# A nanobody at an acidic protein surface

One glutamate stands out at this site: lying at the end of a strand, it pairs with three basic side chains of the starting nanobody. It belongs to the target, a regulator of ribonuclease activity B domain-containing protein from Halarcobacter. Every structure and outcome here comes from computer prediction, and no binding was measured.

Target sequence: MEKNIKKFFNETAKENNLNLNNKLSWGFYFSHKQSDNLQEAKNLLDPNRYSSSEIIFENKTYYLCVEEISVHNVDSLYNRCKEFQTLAEKLHINSFDGFDVEEIAVS

Starting nanobody: QVQLQESGGGLVQPGGSLRLSCAASGSDFSDYSMGWYRQPPGKQREWVATIKWYGKTRYADSVKGRFAISRDNAKNTVYLQMNDLKPEDTAVYYCNARYYSDYSWGQGTQVTVSS

In silico complex, binder last:
Amino acid sequence: MEKNIKKFFNETAKENNLNLNNKLSWGFYFSHKQSDNLQEAKNLLDPNRYSSSEIIFENKTYYLCVEEISVHNVDSLYNRCKEFQTLAEKLHINSFDGFDVEEIAVS
Amino acid sequence: QVQLQESGGGLVQPGGSLRLSCAASGSDFSDYSMGWYRQPPGKQREWVATIKWYGKTRYADSVKGRFAISRDNAKNTVYLQMNDLKPEDTAVYYCNARYYSDYSWGQGTQVTVSS
């Protein structure tokens, strides 16, 4: 987990010209065989921190898709991912799958 | 590994429309979030629009209401419908595919908006 996050900040973001000093849209994803455990996780999310959370069904799998619009560094992203990994374990969710990131408008 | 090819660029007058296409091959397109970026002359590449693998869309403020991103998973293609084009929309437009931290880029298609 931390090794992959360090690689993202040190290599991937630079190679793709992502401006990590800006607010970005950070996506976090859980997958599970049923929706109930994901709904429980969704209900526990801080509504002031996350701009959206949606449960979808795709390819015979349920996903919880969480969006955070913020600035992260290695430490803060690691702490967020660790928080979600712990939540998945507590609620017996099959997997916390990781993160992606996309740019948003810079104003 | 996904490979991307843009098409549909060209010369158009202000107020005109164009539809860009981006064909994907080499991977399961439906797993990818797709985006359009553009690089105006002499400027850095800037984000235009995103469509998530699960269908959610987002737009840069400068194009909201004028541009529409869509995807056709059966054809492995993402589109950018560009309406009410302005000279400041002149740029090379790039298609992007993302699977977690894995990024892929097309080679770009030129859009020129000029009288």

Residues are numbered sequentially along each chain, without antibody numbering. Each mutant is built on and compared with the best design so far, called the template. Residues belong to the nanobody unless assigned to the target.

## 1. Positions 54, 58 and 98

With methionine in place of Tyr54, lysine in place of Arg58 and tryptophan in place of Arg98, the predicted outcome is a large loss. In the template, Tyr54 covers target Ile56 and Cys65, and both arginines pair with that glutamate, target Glu102. The mutant finds no reliable pose, so blame cannot be apportioned.

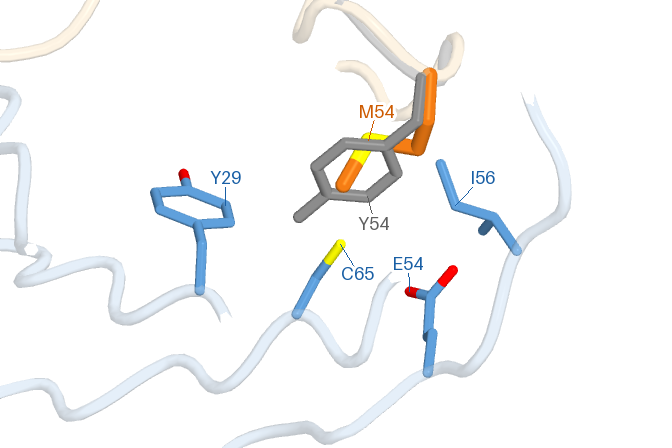
Methionine in place of Tyr54, overlaid on the earlier pose near target Ile56 and Cys65, with the old side chain gray, the new orange and the target blue. These views use one predicted model apiece and draw its polar contacts as dashes; the text goes by what most predictions agree on, which may be fewer bonds.

## 2. Positions 50, 56 and 103

With arginine in place of Thr50, serine in place of Lys56 and leucine in place of Tyr103, computed affinity falls steeply. No dependable complex emerges. Serine cannot reproduce the lysine's salt bridges to target Glu54 and Glu67, and leucine may fit poorly where the tyrosine meets helical target residues Thr12 and Asn16.

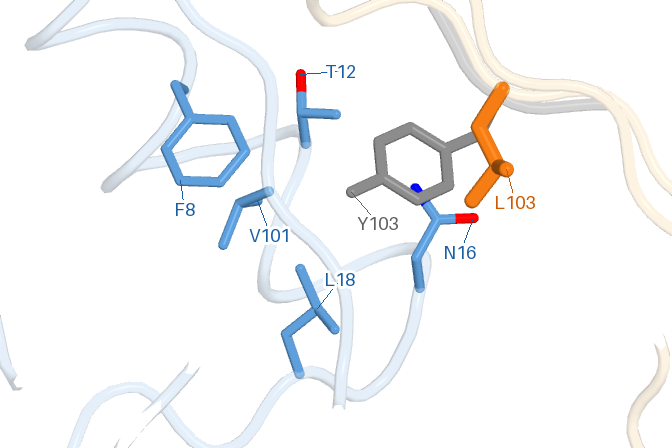
Leucine in place of Tyr103, near target Thr12 and Asn16.

## 3. Positions 30, 54 and 101

Lysine in place of Ser30, aspartate in place of Tyr54 and leucine in place of Ser101 probably impair binding. Position 30 stays peripheral and Leu101 gains target Phe99, but Asp54 only grazes target Ile56, and Lys56 loses target Glu67. Trading a ring for an acid plausibly suits this acidic sheet badly.

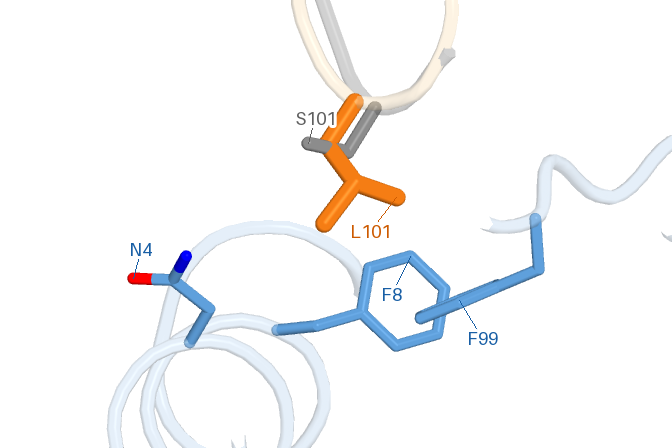
Leucine in place of Ser101, near target Phe8 and Phe99.

## 4. Positions 53 and 103

A mutant with asparagine in place of Trp53 and valine in place of Tyr103 is expected to bind far more weakly. Its pose is unresolved. Two aromatic contacts are removed together, including the tryptophan's broad cover of target Tyr29, Ile56, Glu58, Tyr63 and Cys65.

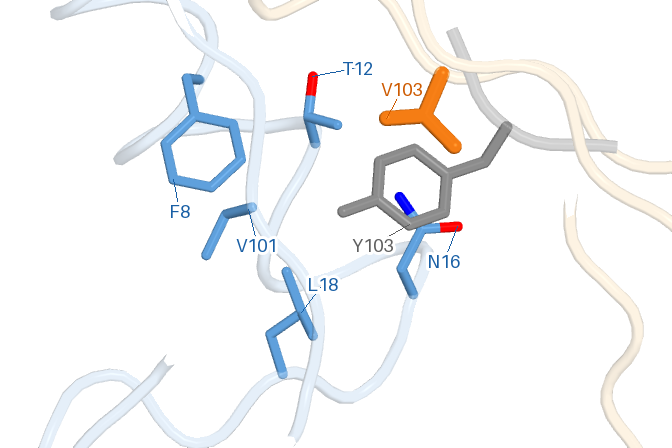
Valine in place of Tyr103, near target Thr12 and Asn16.

## 5. Positions 31 and 53

For isoleucine in place of Asp31 and phenylalanine in place of Trp53, the computed verdict is beneficial, and this mutant becomes the template. The contacts do not explain why: Ile31 loses a marginal touch on target Asn59, and Phe53 here retains only target Tyr29. Shedding a negative charge near an acidic partner may help.

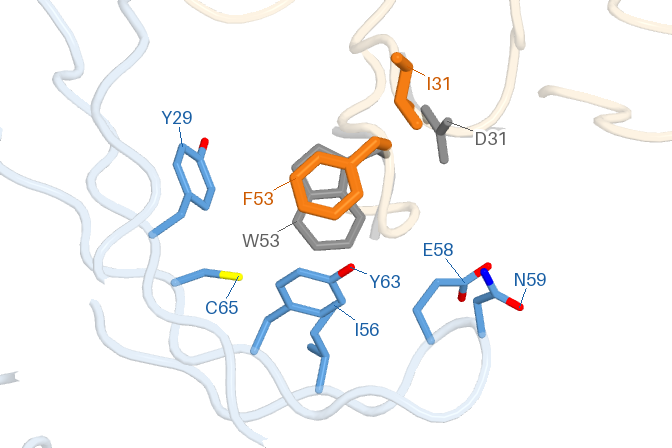
Phenylalanine in place of Trp53 and isoleucine in place of Asp31, near target Tyr29 and Asn59.

## 6. Positions 58 and 98

Histidine in place of Arg58 with leucine in place of Arg98 brings a predicted loss. His58 hydrogen-bonds to target Glu67, and Leu98 rests against target Asp100 and Glu102. These neutral contacts apparently cannot replace the arginines' salt bridges.

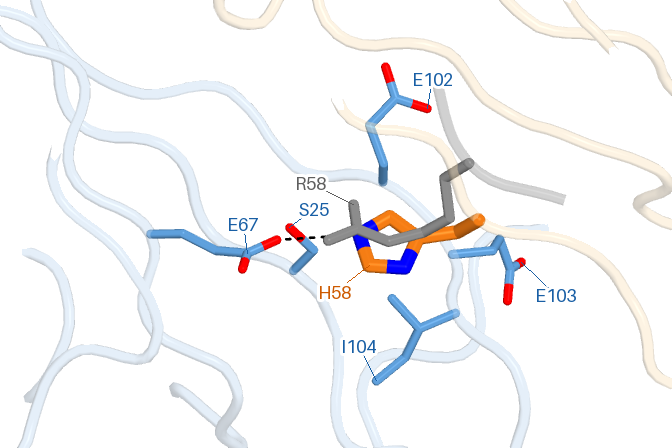
Histidine in place of Arg58, near target Glu67, Glu102 and Ile104.

## 7. Positions 54 and 100

With histidine in place of Tyr54 and threonine in place of Tyr100, modelled affinity declines. His54 exchanges nonpolar packing for a hydrogen bond to target Glu54, while the short threonine misses target Tyr29 and Phe99. Lys52 also loses its bonds to target Tyr29 and Asp100, suggesting a disturbed interface center.

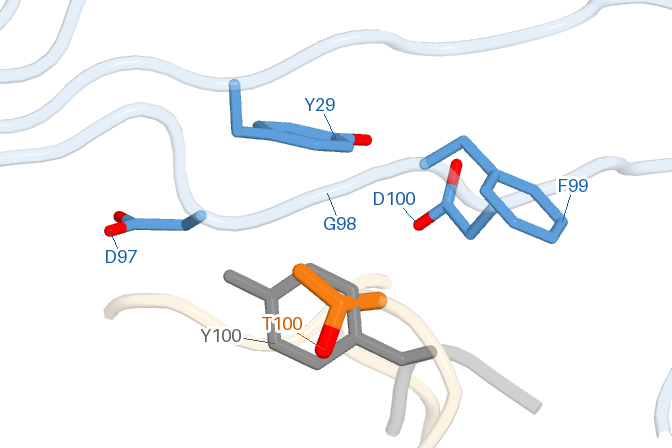
Threonine in place of Tyr100, near target Tyr29, Asp97 and Gly98.

## 8. Position 100

Histidine in place of Tyr100 probably impairs binding severely. The tyrosine spans target Tyr29, Asp97, Gly98 and Phe99, whereas histidine keeps only Gly98. As a lone change, it suggests that this CDR3 position needs reach, which a small ring cannot supply.

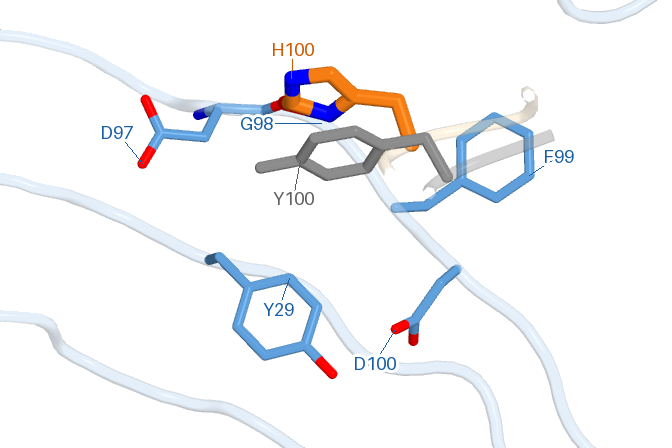
Histidine in place of Tyr100, near target Tyr29 and Gly98.

## 9. Position 101

The mutant with tyrosine in place of Ser101 is predicted to bind more weakly. The ring keeps the serine's contact with target Phe8 and adds Phe99, so contacts alone do not explain the loss. The loop may accommodate bulk poorly here.

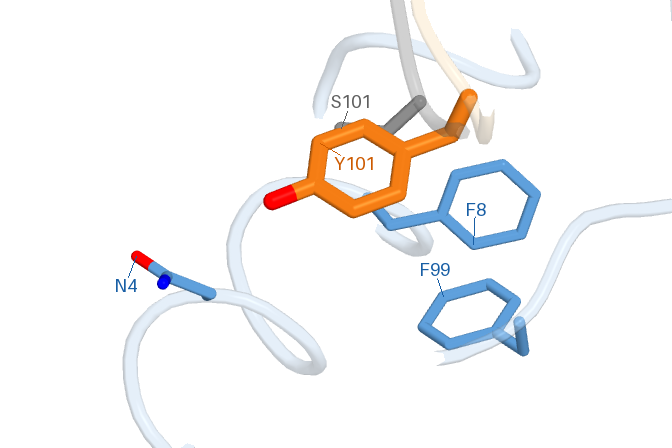
Tyrosine in place of Ser101, near target Phe8 and Phe99.

## 10. Positions 56, 98 and 100

For tyrosine in place of Lys56 and lysine in place of both Arg98 and Tyr100, the modelled verdict is detrimental. Lys98 preserves the bridge to target Glu102, but Tyr56 abandons the lysine's polar contacts. Lys100 touches only target Asp97, forming no salt bridge. Either shortfall could account for the decline.

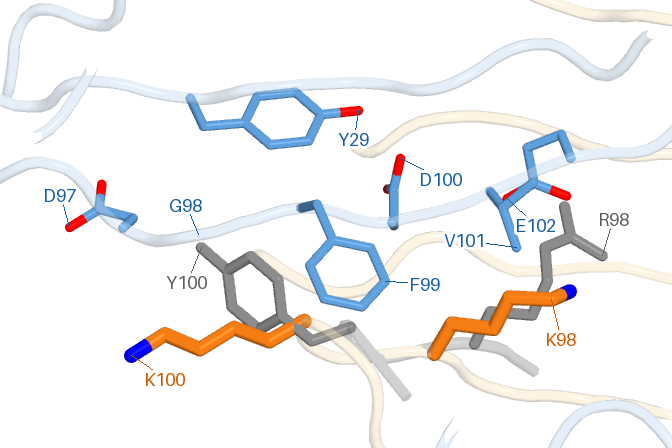
Lysine in place of Tyr100 and Arg98, near target Asp97 and Glu102.

## 11. Positions 100, 102 and 103

With arginine in place of Tyr100, glycine in place of Asp102 and phenylalanine in place of Tyr103, the predicted outcome is an improvement, and all three are carried forward.

Arg100 forms a salt bridge with target Asp97 and hydrogen-bonds to its backbone, a double grip well suited to a guanidinium group. Gly102 removes an acid that had no stable partner. Phe103 gives up a hydrogen bond to the backbone of target Val101 but gains target Phe8. Nearby, Arg98 switches from target Glu102 to Glu103, which Tyr37 also engages. This mutant alone cannot divide the credit.

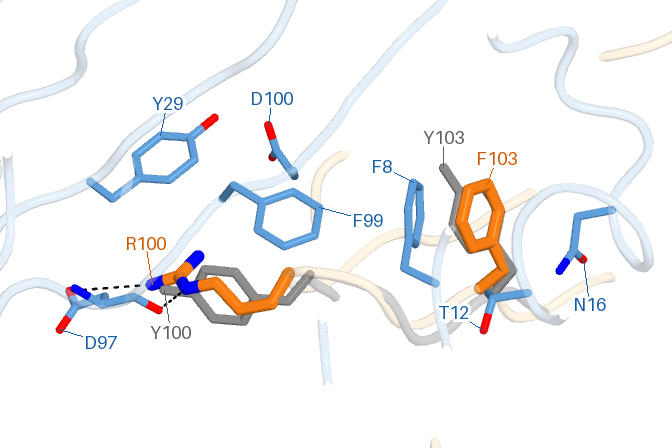
Arginine in place of Tyr100 and phenylalanine in place of Tyr103, near target Asp97 and Phe8.

## 12. Positions 54, 56 and 101

With isoleucine in place of Tyr54, serine in place of Lys56 and leucine in place of Ser101, computed affinity drops sharply. Ile54 maintains the packing and Leu101 adds target Asn4, but Ser56 loses the bridge to target Glu67. Lys52 turns toward that acid and away from target Tyr29 and Asp100, perhaps a costly compensation.

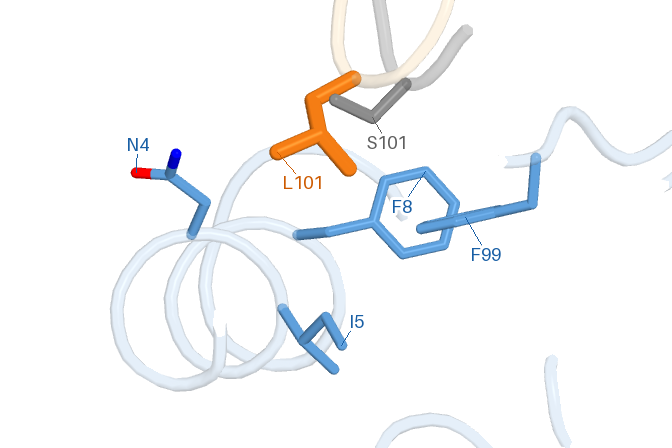
Leucine in place of Ser101, near target Asn4, Phe8 and Phe99.

## 13. Positions 33 and 98

Phenylalanine in place of Ser33 with methionine in place of Arg98 probably weakens binding greatly. Both pack against target Asp100, but methionine forfeits the arginine's bonds to target Glu103 and the Val101 backbone. Lost charge pairing is a plausible cause, as is crowding by the ring.

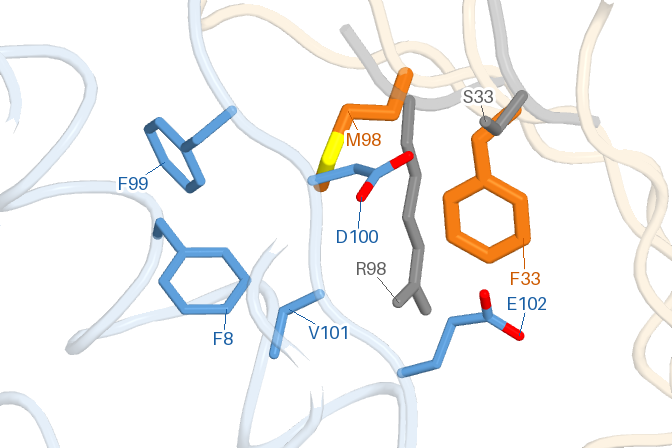
Methionine in place of Arg98 and phenylalanine in place of Ser33, near target Asp100 and Glu102, with the old binder overlaid on the new pose.

## 14. Position 33

The mutant with leucine in place of Ser33 is expected to bind more strongly, and becomes the template. Serine merely brushes target Asp100, whereas leucine packs against target Glu102, which gains a hydrogen bond from Thr50. Leucine seems to fill spare room while leaving the surrounding salt bridges intact.

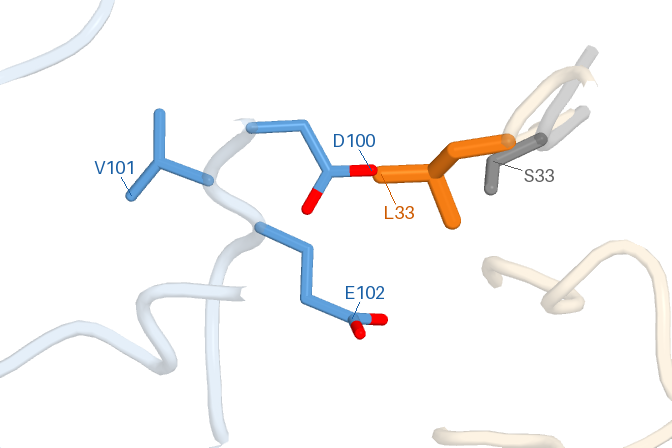
Leucine in place of Ser33, near target Asp100 and Glu102.

## 15. Position 103

For tyrosine in place of Phe103, the computed verdict is inconsequential, and phenylalanine stays. Both rings lie against target Phe8, Thr12 and Asn16. The hydroxyl appears dispensable, which points to positions 100 and 102 as the likelier source of the gain in mutant 11.

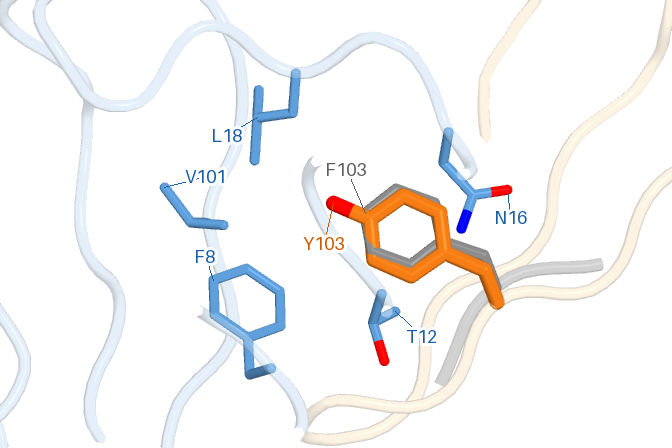
Tyrosine in place of Phe103, near target Phe8, Thr12 and Asn16.

## 16. Positions 31 and 54

Valine in place of Ile31 with aspartate in place of Tyr54 yields a predicted loss. Valine preserves the contact Ile31 now makes with target Tyr63. Aspartate gives up target Cys65 and a hydrogen bond to target Glu67, and sits close to target Glu54. Repulsion between these acids is a likely contributor.

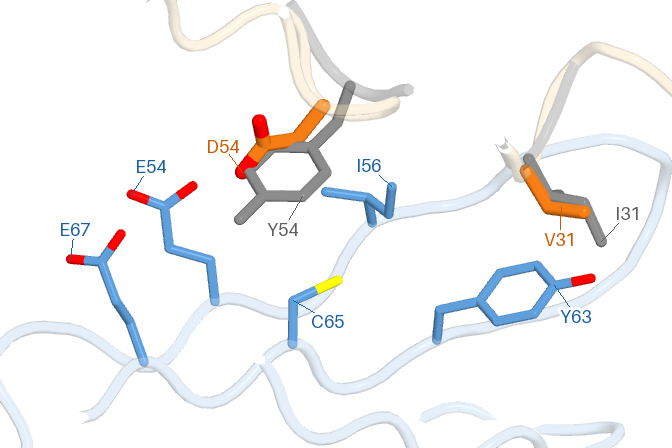
Aspartate in place of Tyr54 and valine in place of Ile31, near target Glu54 and Tyr63.

## 17. Positions 53 and 59

With isoleucine in place of Phe53 and leucine in place of Tyr59, modelled affinity falls far below the template's. Position 59 remains marginal. Phe53 by now covers the same patch as the original tryptophan, but isoleucine misses target Glu58 and Tyr63, and Lys52 again leaves target Tyr29 and Asp100. A broad ring appears to fit better.

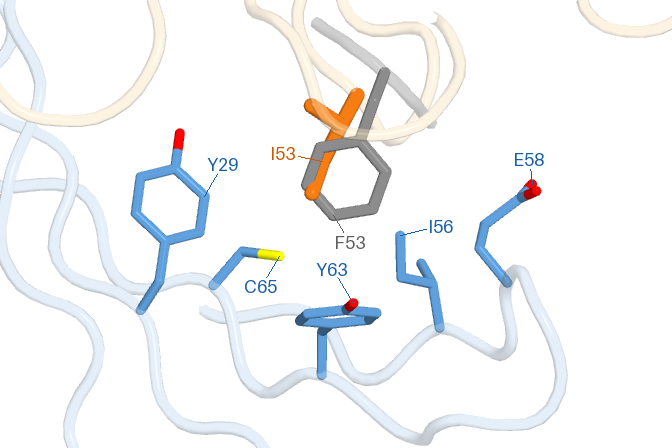
Isoleucine in place of Phe53, near target Tyr29, Ile56 and Tyr63.

## What the target wants

The best design is mutant 14, carrying Ile31, Leu33, Phe53, Arg100, Gly102 and Phe103. Its interface is confidently modelled, and its predicted binding far exceeds that of the start.

Final nanobody: QVQLQESGGGLVQPGGSLRLSCAASGSDFSIYLMGWYRQPPGKQREWVATIKFYGKTRYADSVKGRFAISRDNAKNTVYLQMNDLKPEDTAVYYCNARYRSGFSWGQGTQVTVSS

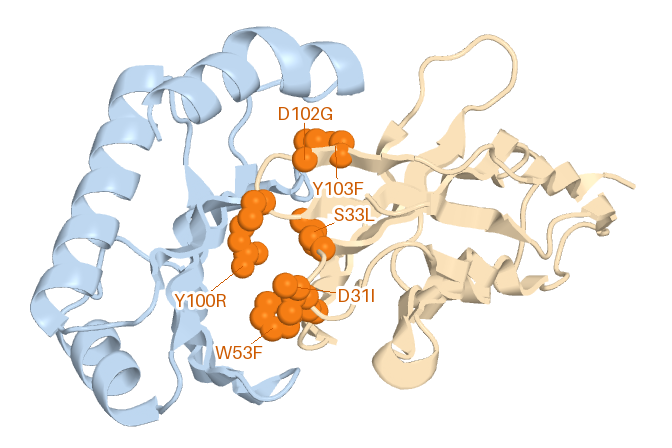
The final complex, with the target pale blue, the nanobody pale orange and side chains differing from the start as orange spheres.

The predictions favor long, basic side chains facing the target's acids: Lys52 at Asp100 and Glu102, Lys56 at Glu67, Arg58 at Glu67 and Glu102, Arg98 at Glu103, and Arg100 at Asp97. Lys52 is never changed itself, but every mutant that loses its hydrogen bond to target Tyr29 fares worse.

Around these charges, they favor aromatic rings at nanobody positions 53 and 54 over the target's sheet, phenylalanine or tyrosine at 103 against its helix, leucine at 33 and a small serine at 101. They disfavor an acid at 54, short side chains at 100, and giving up salt bridges for extra packing. Because most changes come in groups, the firmest single-position evidence concerns 33, 100, 101 and 103.